# Designing a minibinder against CheW

The target is the chemotaxis protein CheW from Solimonas.

Target sequence: MSALARKTDGEFARWVCFGLGSQEYGLPILQVHEVLRPLPIEPVPGAPDIVPGVVNLRGQVVTVIDLRRYLVLPVTPIGTETRIVVVEHDGETFGLLVDRIGEVSKIALNAIKPVPTLHRQGNRYGFAGVVGRGAVLLTLLDVDALFAAMPR

Starting binder sequence: MTLEEKIAFTKMIIDIHWAAIQHQKKKQARAGGEEREEIQKFIDALKRSYIKNLKRLDKLKKLQ

Folding the sequences together gives this model.
Amino acid sequence: MSALARKTDGEFARWVCFGLGSQEYGLPILQVHEVLRPLPIEPVPGAPDIVPGVVNLRGQVVTVIDLRRYLVLPVTPIGTETRIVVVEHDGETFGLLVDRIGEVSKIALNAIKPVPTLHRQGNRYGFAGVVGRGAVLLTLLDVDALFAAMPR
Amino acid sequence: MTLEEKIAFTKMIIDIHWAAIQHQKKKQARAGGEEREEIQKFIDALKRSYIKNLKRLDKLKKLQ
Repeated sequence: MSALARKTDGEFARWVCFGLGSQEYGLPILQVHEVLRPLPIEPVPGAPDIVPGVVNLRGQVVTVIDLRRYLVLPVTPIGTETRIVVVEHDGETFGLLVDRIGEVSKIALNAIKPVPTLHRQGNRYGFAGVVGRGAVLLTLLDVDALFAAMPR
Repeated sequence: MTLEEKIAFTKMIIDIHWAAIQHQKKKQARAGGEEREEIQKFIDALKRSYIKNLKRLDKLKKLQ
């Protein structure tokens, strides 16, 4: 059986959950390289609003994407719970700036539903789906789809 | 991603890393000692990424 959730463990996958404002999101655990406290971000004059700058991570260039701005959500100052979720897309390393990191959740594939038509962001960002978790709706992302939707 | 989307994305990364290099050079001009050397290491990393993406862009354009 492959490492893919559908084949490995009875049709489930593990997701790294995180918060943006009052909203909850998840990324497949296999797409997350590491989670960091904010490092000093070197500004890049002329970069898009969604790129506050770049970070030197042990000699590696990490381009920071502010997910609050990218997803058009309320932006609050960087705080003690702020984290940078390191991902890779198309051979480049990115740091997704999020308001807080949550737990890893094991989610059955058949519990994942299509993005509702009333979802505040719609599906312009290529969301993989949604799942209810008690009183909250967890919106599931896919790194490559997220970057495919990025403004030019 | 479509080919056009990959090209646009790669151009964006090139522009970001080029601008980052210019900013770091200005910062380096006012630094000394260990700070200056640390900035140079970061400039070198940015240049490697910049060159890698220039090569990627050339390959992508040949597919058009």

Nothing here is measured: every structure and every effect on binding is a computed prediction.

## Step 1

The Glu5Gln, Phe9Leu variant shows improved predicted binding over the starting design. On the binder's first helix, Glu5 only grazes the target, whereas neutral Gln5 hydrogen-bonds to the backbone of target Ala148. The smaller Leu9 keeps target Phe147 but gives up His89 and Phe94. The new hydrogen bond may outweigh that lost packing. This variant becomes the running best.

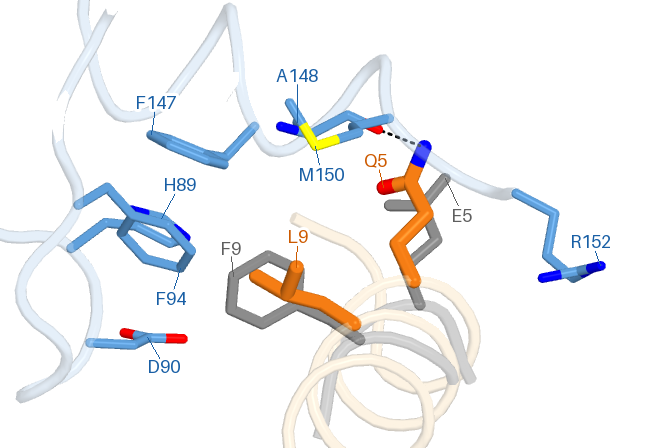
Phe9Leu and Glu5Gln near target His89, Phe94, Phe147 and Ala148, with old side chains gray, new ones orange and target residues blue. In every panel, a dashed line is a polar contact in that particular model; the description keeps to bonds found in a majority of the models.

## Step 2

After Gln5Asn and Lys52Pro, predicted affinity is much lower. The shorter Asn5 hydrogen-bonds to target Arg152 instead of the Ala148 backbone. On the second helix, Pro52 loses the lysine's salt bridge to target Glu92 and its hydrogen bond to the Gly91 backbone. Proline also lacks a backbone NH, so it may disturb the helix. Neither mutation is kept.

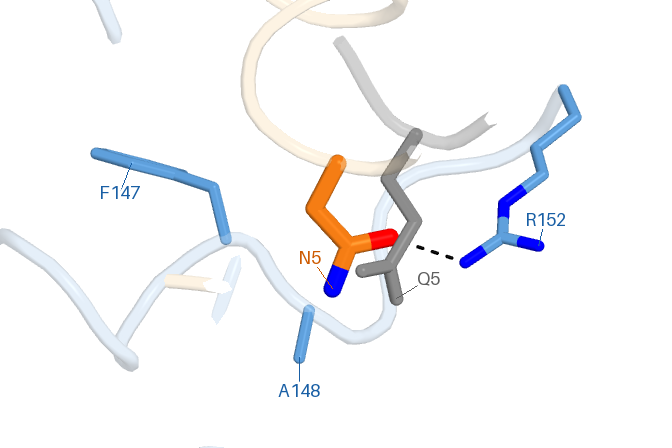
Gln5Asn with target Phe147, Ala148 and Arg152.

## Step 3

After Met12Pro and Phe42Leu, the binder is predicted to bind more loosely. Pro12 loses the methionine's contact with target Pro48 and may strain the first helix. On the second helix, Phe42 covers target Val54, Val55, Asn56 and Val61; Leu42 touches target Glu42 but misses Val55 and Val61, suggesting poorer coverage of this largely nonpolar strand surface. The running best stands.

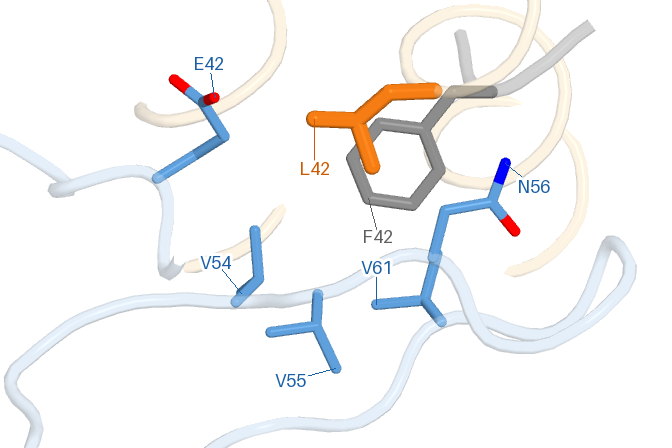
Phe42Leu with target Glu42, Val54, Val55, Asn56 and Val61.

## Step 4

Together, Met12Ala, Ile16Ala, Lys27Arg and Phe42Ile appear highly detrimental to predicted binding. No reliable bound arrangement emerges, so only the old contacts can guide us. The alanines strip away side chains that pack around target Val44, Pro48 and Val51, and Ile42 removes an aromatic ring. Arg27 retains the charge that pairs with target Glu42, so lost nonpolar bulk is the likelier cause. All are discarded.

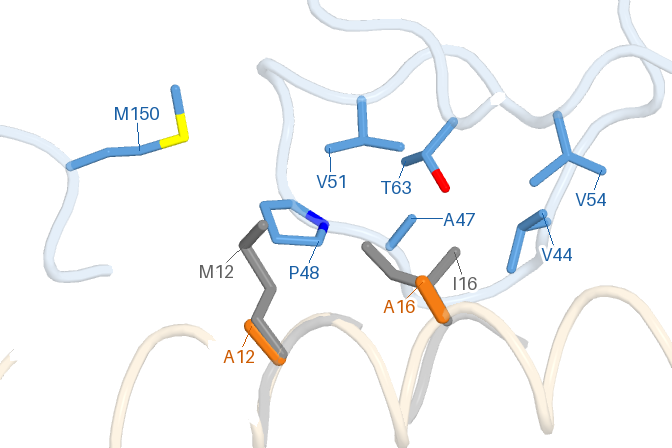
Ile16Ala and Met12Ala laid onto the earlier design's pose, near target Val44, Pro48, Val51 and Met150.

## Step 5

His23Tyr, Lys25Leu and Lys52Arg versus the running best is a tie in predicted binding. Tyr23 rests on target Pro43 and Pro45 just as histidine does, and binder position 25 makes no lasting contact either way. Arg52 preserves the salt bridge to target Glu92, though not the hydrogen bond to Gly91. With so much conserved, a tie makes sense, and the running best stays.

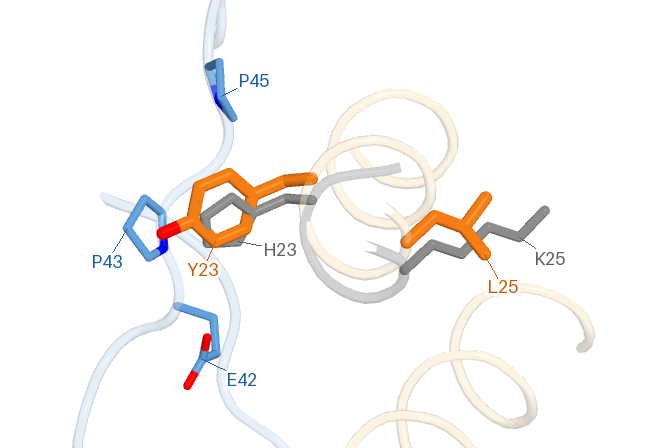
His23Tyr and Lys25Leu with target Glu42, Pro43 and Pro45.

## Step 6

The His17Leu, Phe42Ile variant shows sharply reduced predicted binding, and its placement on the target is uncertain. Binder His17 and Phe42 both lean on target Val61, and the histidine also hydrogen-bonds to target Thr63. Replacing both rings with branched aliphatic side chains may leave these strands poorly covered. The pair is dropped.

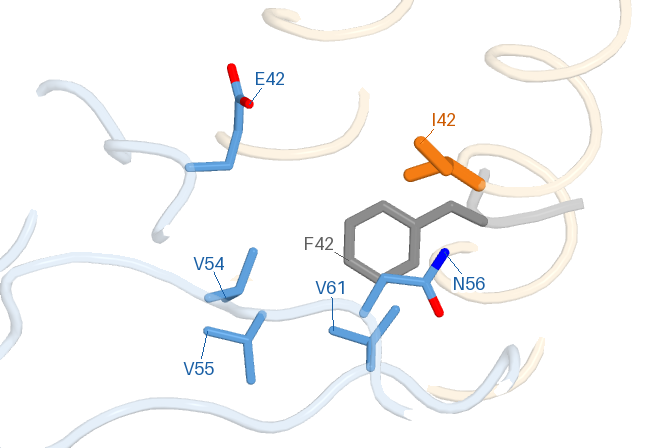
Phe42Ile with target Glu42, Val54, Val55, Asn56 and Val61.

## Step 7

After Ala8Tyr, Ile13Leu and His23Tyr, predicted affinity is higher. Where Ala8 has no lasting contact, Tyr8 reaches the target's tail at Met150, Pro151 and Arg152. Leu13 adds target Thr63 to the isoleucine's contacts with Glu92 and Phe94. Tyr23 again keeps the same partners, so the added packing at binder positions 8 and 13 is the more plausible source of the gain. All three enter the running best.

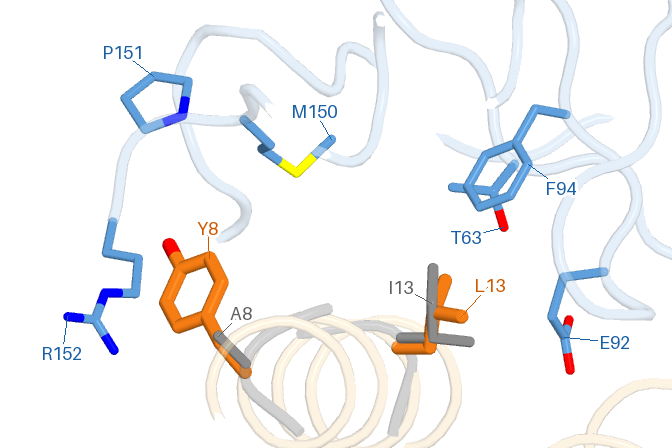
Ile13Leu and Ala8Tyr with target Thr63, Glu92, Phe94, Met150, Pro151 and Arg152.

## Step 8

After Gln5Phe and Tyr8Thr, the binder is expected to bind more loosely. Phe5 packs against target Ala148, but its side chain cannot reproduce the glutamine's hydrogen bond. The short Thr8 retains target Arg152 while losing Met150 and Pro151. Either loss could loosen the hold on this end of the target, and neither mutation is kept.

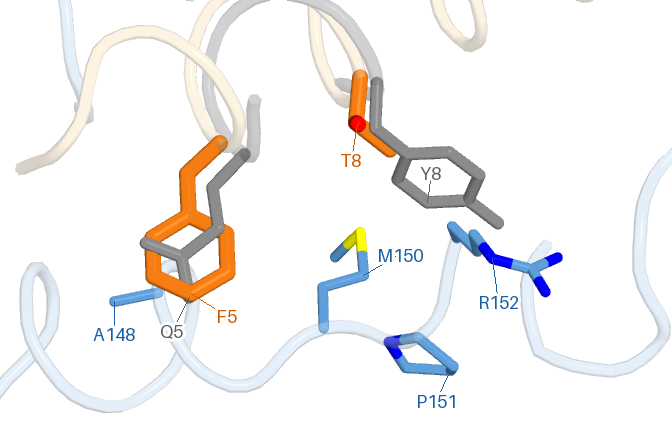
Tyr8Thr and Gln5Phe with target Ala148, Met150, Pro151 and Arg152.

## Step 9

The combination of Tyr8Ala, Phe42Ile, Ala45Val and Asn53Glu appears very damaging to predicted binding. The model cannot place this variant with confidence. Two aromatic contacts are removed, and Val45 adds bulk near target Gly59 and Val61. Binder Asn53 hydrogen-bonds to target Glu92, so a glutamate there would probably be repelled. The running best is unchanged.

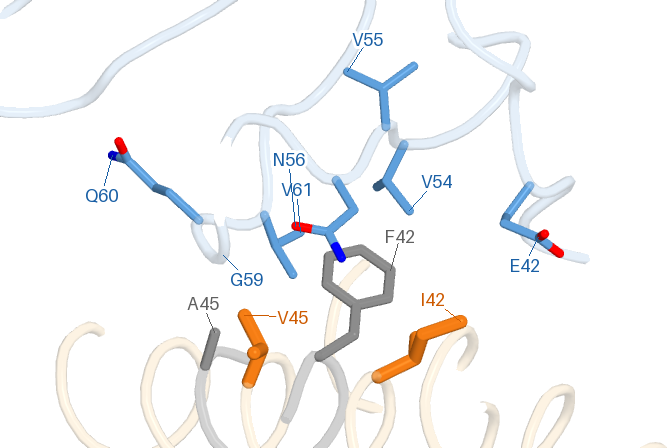
Phe42Ile and Ala45Val with target Glu42, Val54, Asn56, Gly59 and Val61.

## Step 10

Setting Ile16Tyr, Ala45Arg and Ser49Leu against the running best gives a large predicted advantage to the running best. The variant has no dependable pose. Binder Ile16 sits among target Val44, Pro48, Val51 and Thr63, where tyrosine may be too large. Ala45 and Ser49 only skim the target, yet their bulkier replacements could also crowd it. None is carried forward.

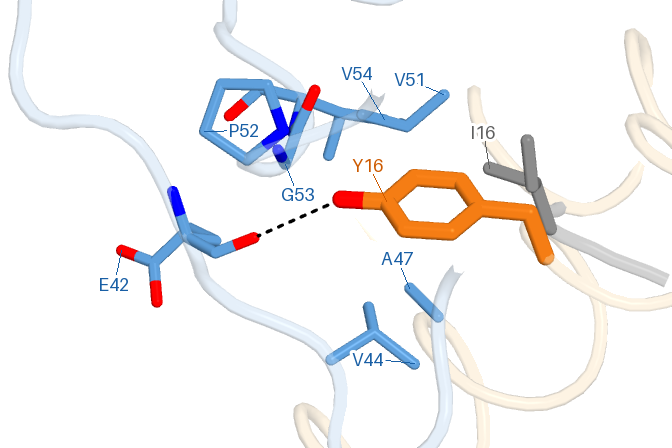
Ile16Tyr with target Glu42, Val44, Ala47, Val51 and Val54.

## Step 11

The Lys6Arg, His17Phe, Lys41Glu, Arg56Lys variant shows improved predicted binding. Arg6 forms a salt bridge to target Asp90 that Lys6 lacks. Lys56 keeps the hydrogen bond to Asp90's backbone and moves its salt bridge from target Glu92 to Asp90. Phe17 stays against target Val61 without the histidine's bond to Thr63, so that bond seems dispensable. Binder position 41 makes no lasting contact before or after. Charge pairing at Asp90 may explain the gain, although no mutation is isolated. All four join the running best.

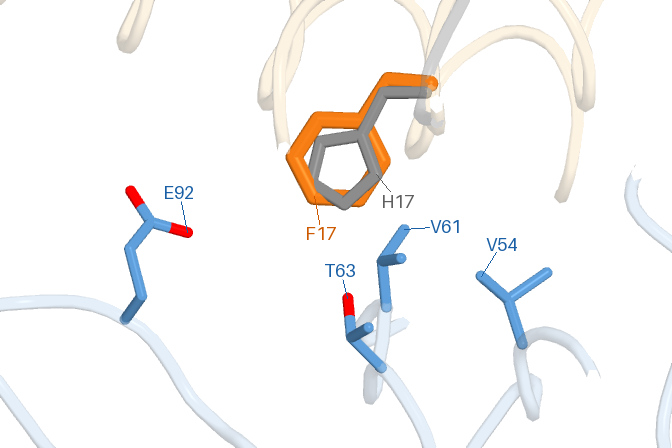
His17Phe with target Val54, Val61, Thr63 and Glu92.

## Step 12

After Tyr8Ala, Ile16Ala, Gln24Phe and Phe42Ile, predicted affinity is far lower. No convincing complex is found. Phe24 cannot supply the glutamine's hydrogen bond to target Glu42, while the other mutations shrink side chains that pack on target Arg152, Val44 and Val54, among others. The damage is probably spread along the interface, and the variant is set aside.

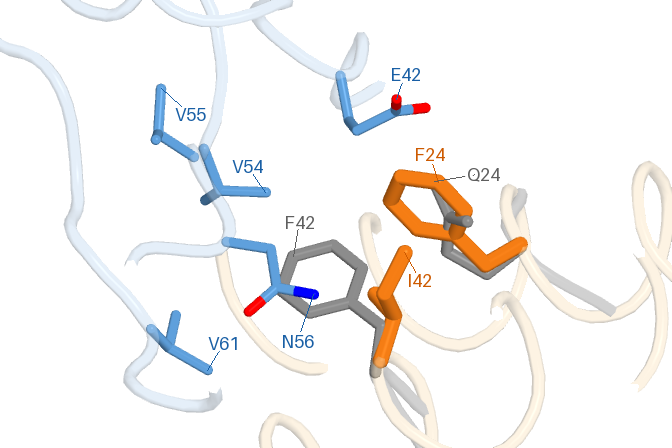
Phe42Ile and Gln24Phe laid onto the earlier design's pose, near target Glu42, Val54, Val55 and Asn56.

## Step 13

After Met1Phe, Leu9Phe, Ala45Met and Lys56Ile, the binder is predicted to bind much more loosely. At the binder's N-terminus, Phe1 trades target His89 and Phe147 for Asp144. Phe9 adds target His89, Phe147 and Met150, and Met45 reaches target Asn56 and Gly59. Uncharged Ile56, however, loses both the salt bridge and the hydrogen bond to target Asp90. The extra packing apparently cannot offset the losses, and the running best stands.

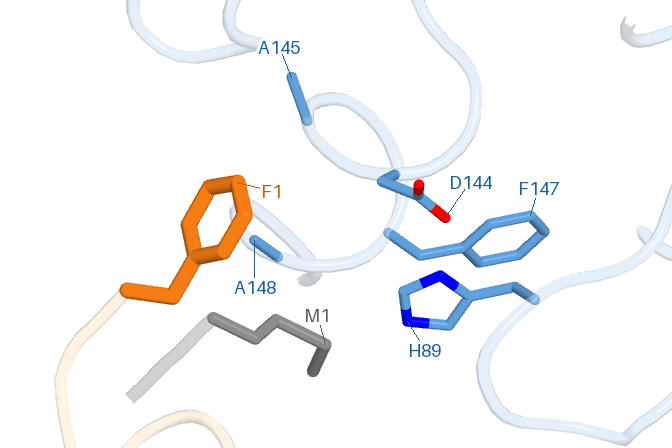
Met1Phe with target His89, Asp144, Phe147 and Ala148.

## Step 14

Taken together, Gln5Glu, Leu13Ile, Phe17Leu and Phe42Ile appear severely detrimental to predicted binding. The pose is again unreliable. The first two restore starting residues, probably giving up contacts with target Ala148 and Thr63. The others remove the rings at binder positions 17 and 42, as in step 6, plausibly uncovering the same strands. None is kept.

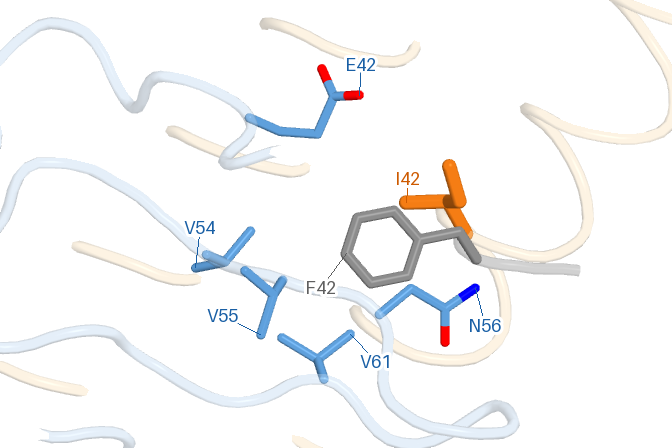
Phe42Ile with target Glu42, Val54, Val55, Asn56 and Val61.

## Step 15

Arg6Gln, Tyr8Trp, Phe42Ile and Asn53Gln versus the running best: the predicted advantage goes to the running best, which stays. Gln6 loses the salt bridge to target Asp90. Trp8 adds target Met150, and Gln53 preserves the hydrogen bond to target Glu92. This time Ile42 has a pose to inspect: it touches only target Glu42, leaving Val54, Val55 and Asn56. That supports the idea that isoleucine cannot match the ring's reach.

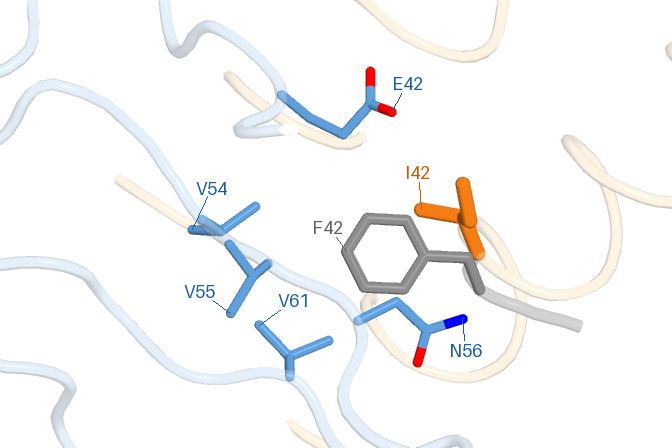
Phe42Ile with target Glu42, Val54, Val55, Asn56 and Val61.

## Step 16

The Tyr8Trp, Leu9Ile, Leu13His, Ala20Gly variant shows greatly reduced predicted binding. Trp8 and Ile9 both gain contacts, at the target's tail and Phe147 respectively. The more polar His13 keeps target Phe94 but loses Thr63 and Glu92. Gly20, like the alanine it replaces, hardly meets the target, but glycine tends to destabilize helices. These last two are the likelier culprits, and the set is dropped.

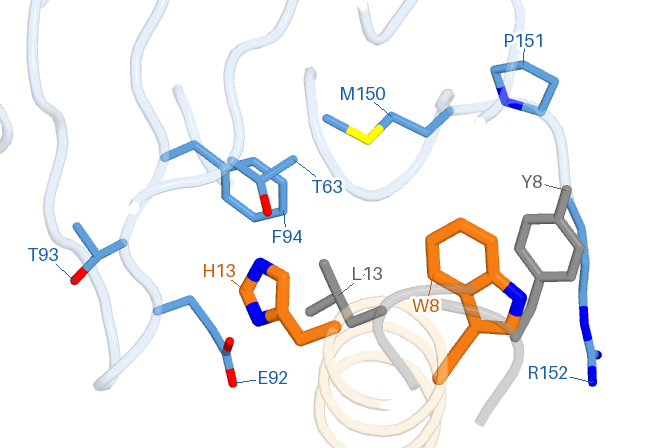
Leu13His and Tyr8Trp with target Thr63, Glu92, Phe94, Met150, Pro151 and Arg152.

## Step 17

After Tyr8Ala, Phe17Leu, Phe42Leu and Lys56Arg, predicted affinity is lower. Ala8 loses target Arg152, Leu17 only brushes target Val61, and Leu42 lets go of target Val54 and Val55. Arg56 moves its salt bridge back to target Glu92. Each loss of a ring thins the packing, which probably accounts for the decline. The running best remains.

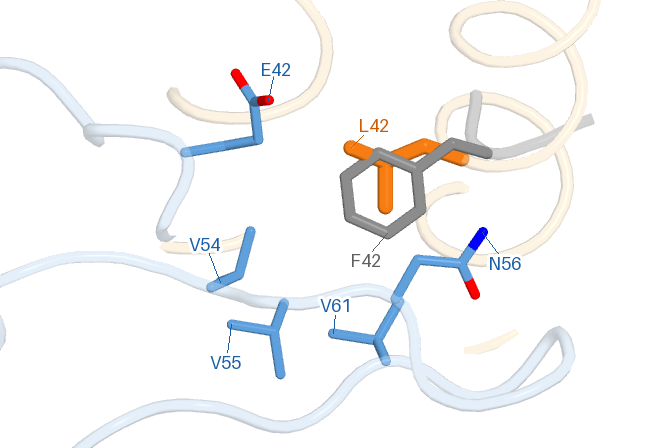
Phe42Leu with target Glu42, Val54, Val55, Asn56 and Val61.

## Step 18

After Tyr8Ala, Leu13Ile and Ala45Glu, the binder is expected to bind more loosely. Glu45 packs against target Gly59 and Val61, which alanine only grazes, but Ala8 again loses target Arg152. Ile13 holds only target Phe94, missing Thr63 and Glu92. As in step 7, leucine's shape seems to fit here better than that of its isomer. These mutations are not kept.

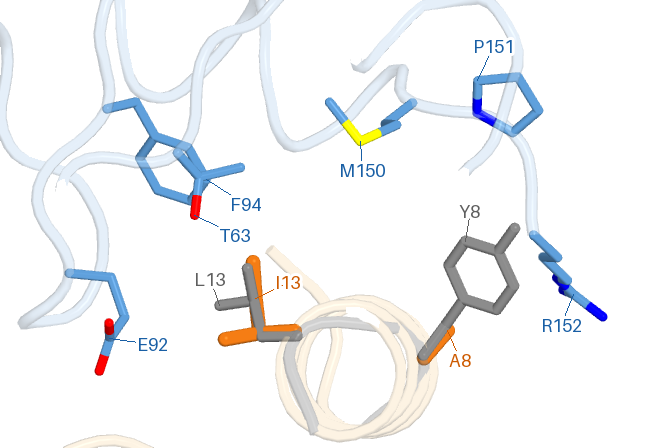
Leu13Ile and Tyr8Ala with target Thr63, Glu92, Phe94 and Arg152.

## Step 19

The pair Glu4Trp and Met12Tyr appears detrimental to predicted binding. Trp4 packs on target Arg152 but cannot form the glutamate's salt bridge. Tyr12 keeps target Pro48 and Met150 and adds Val51, while binder Met1 loses target Phe147. The lost charge pair may be worth more than the added packing. Neither mutation is retained.

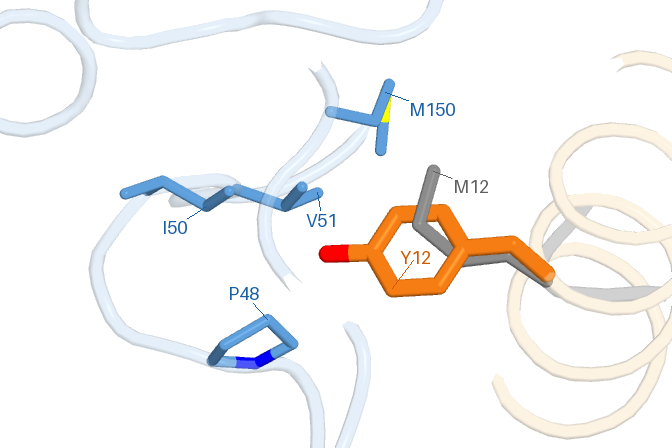
Met12Tyr with target Pro48, Ile50, Val51 and Met150.

## The overall best design

The design from step 11 is the overall best, with a confidently modelled interface and far better predicted binding than the start. It carries Glu5Gln, Lys6Arg, Ala8Tyr, Phe9Leu, Ile13Leu, His17Phe, His23Tyr, Lys41Glu and Arg56Lys.

Final binder sequence: MTLEQRIYLTKMLIDIFWAAIQYQKKKQARAGGEEREEIQEFIDALKRSYIKNLKKLDKLKKLQ

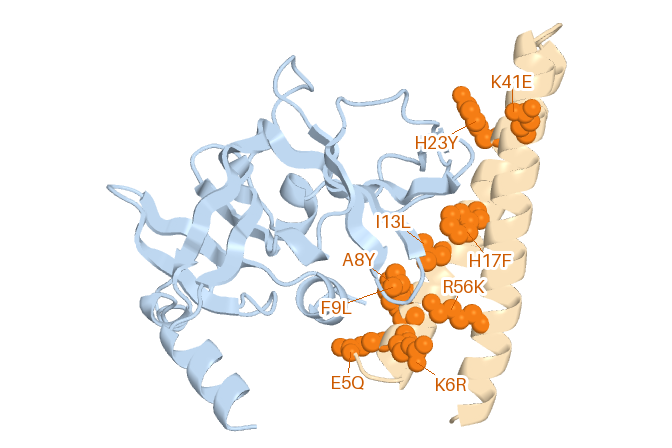
The whole final complex, with the target pale blue, the binder pale orange and side chains that differ from the start as orange spheres.

## What CheW wants from a binder

Because mutations always come in groups, each preference is an inference. The predictions favor a well-fitted nonpolar center: binder Phe42 over target Val54 to Asn56, Phe17 and Leu46 on target Val61, Leu9 and Leu13 on target Phe94, Ile16 on target Val44 and Val51, and Met12 on target Pro48 and Met150. At the edges, binder Met1 packs on target His89 and Phe147, Tyr8 reaches target Arg152, and either histidine or tyrosine at position 23 covers target Pro43 and Pro45.

Around this center, they favor complementary polar groups. Binder Arg6 and Lys56 pair with target Asp90, Lys52 and Asn53 with target Glu92, and Gln24 and Lys27 with target Glu42. Binder Glu4 pairs with target Arg152, and Gln5 bonds to the backbone of target Ala148.

They disfavor replacing the rings at binder positions 8, 17 and 42 with smaller side chains, putting proline or glycine in the helices, and trading salt bridges for bulk. Every variant that enlarges binder Ala45 also fares worse, so a small residue is the safer choice there.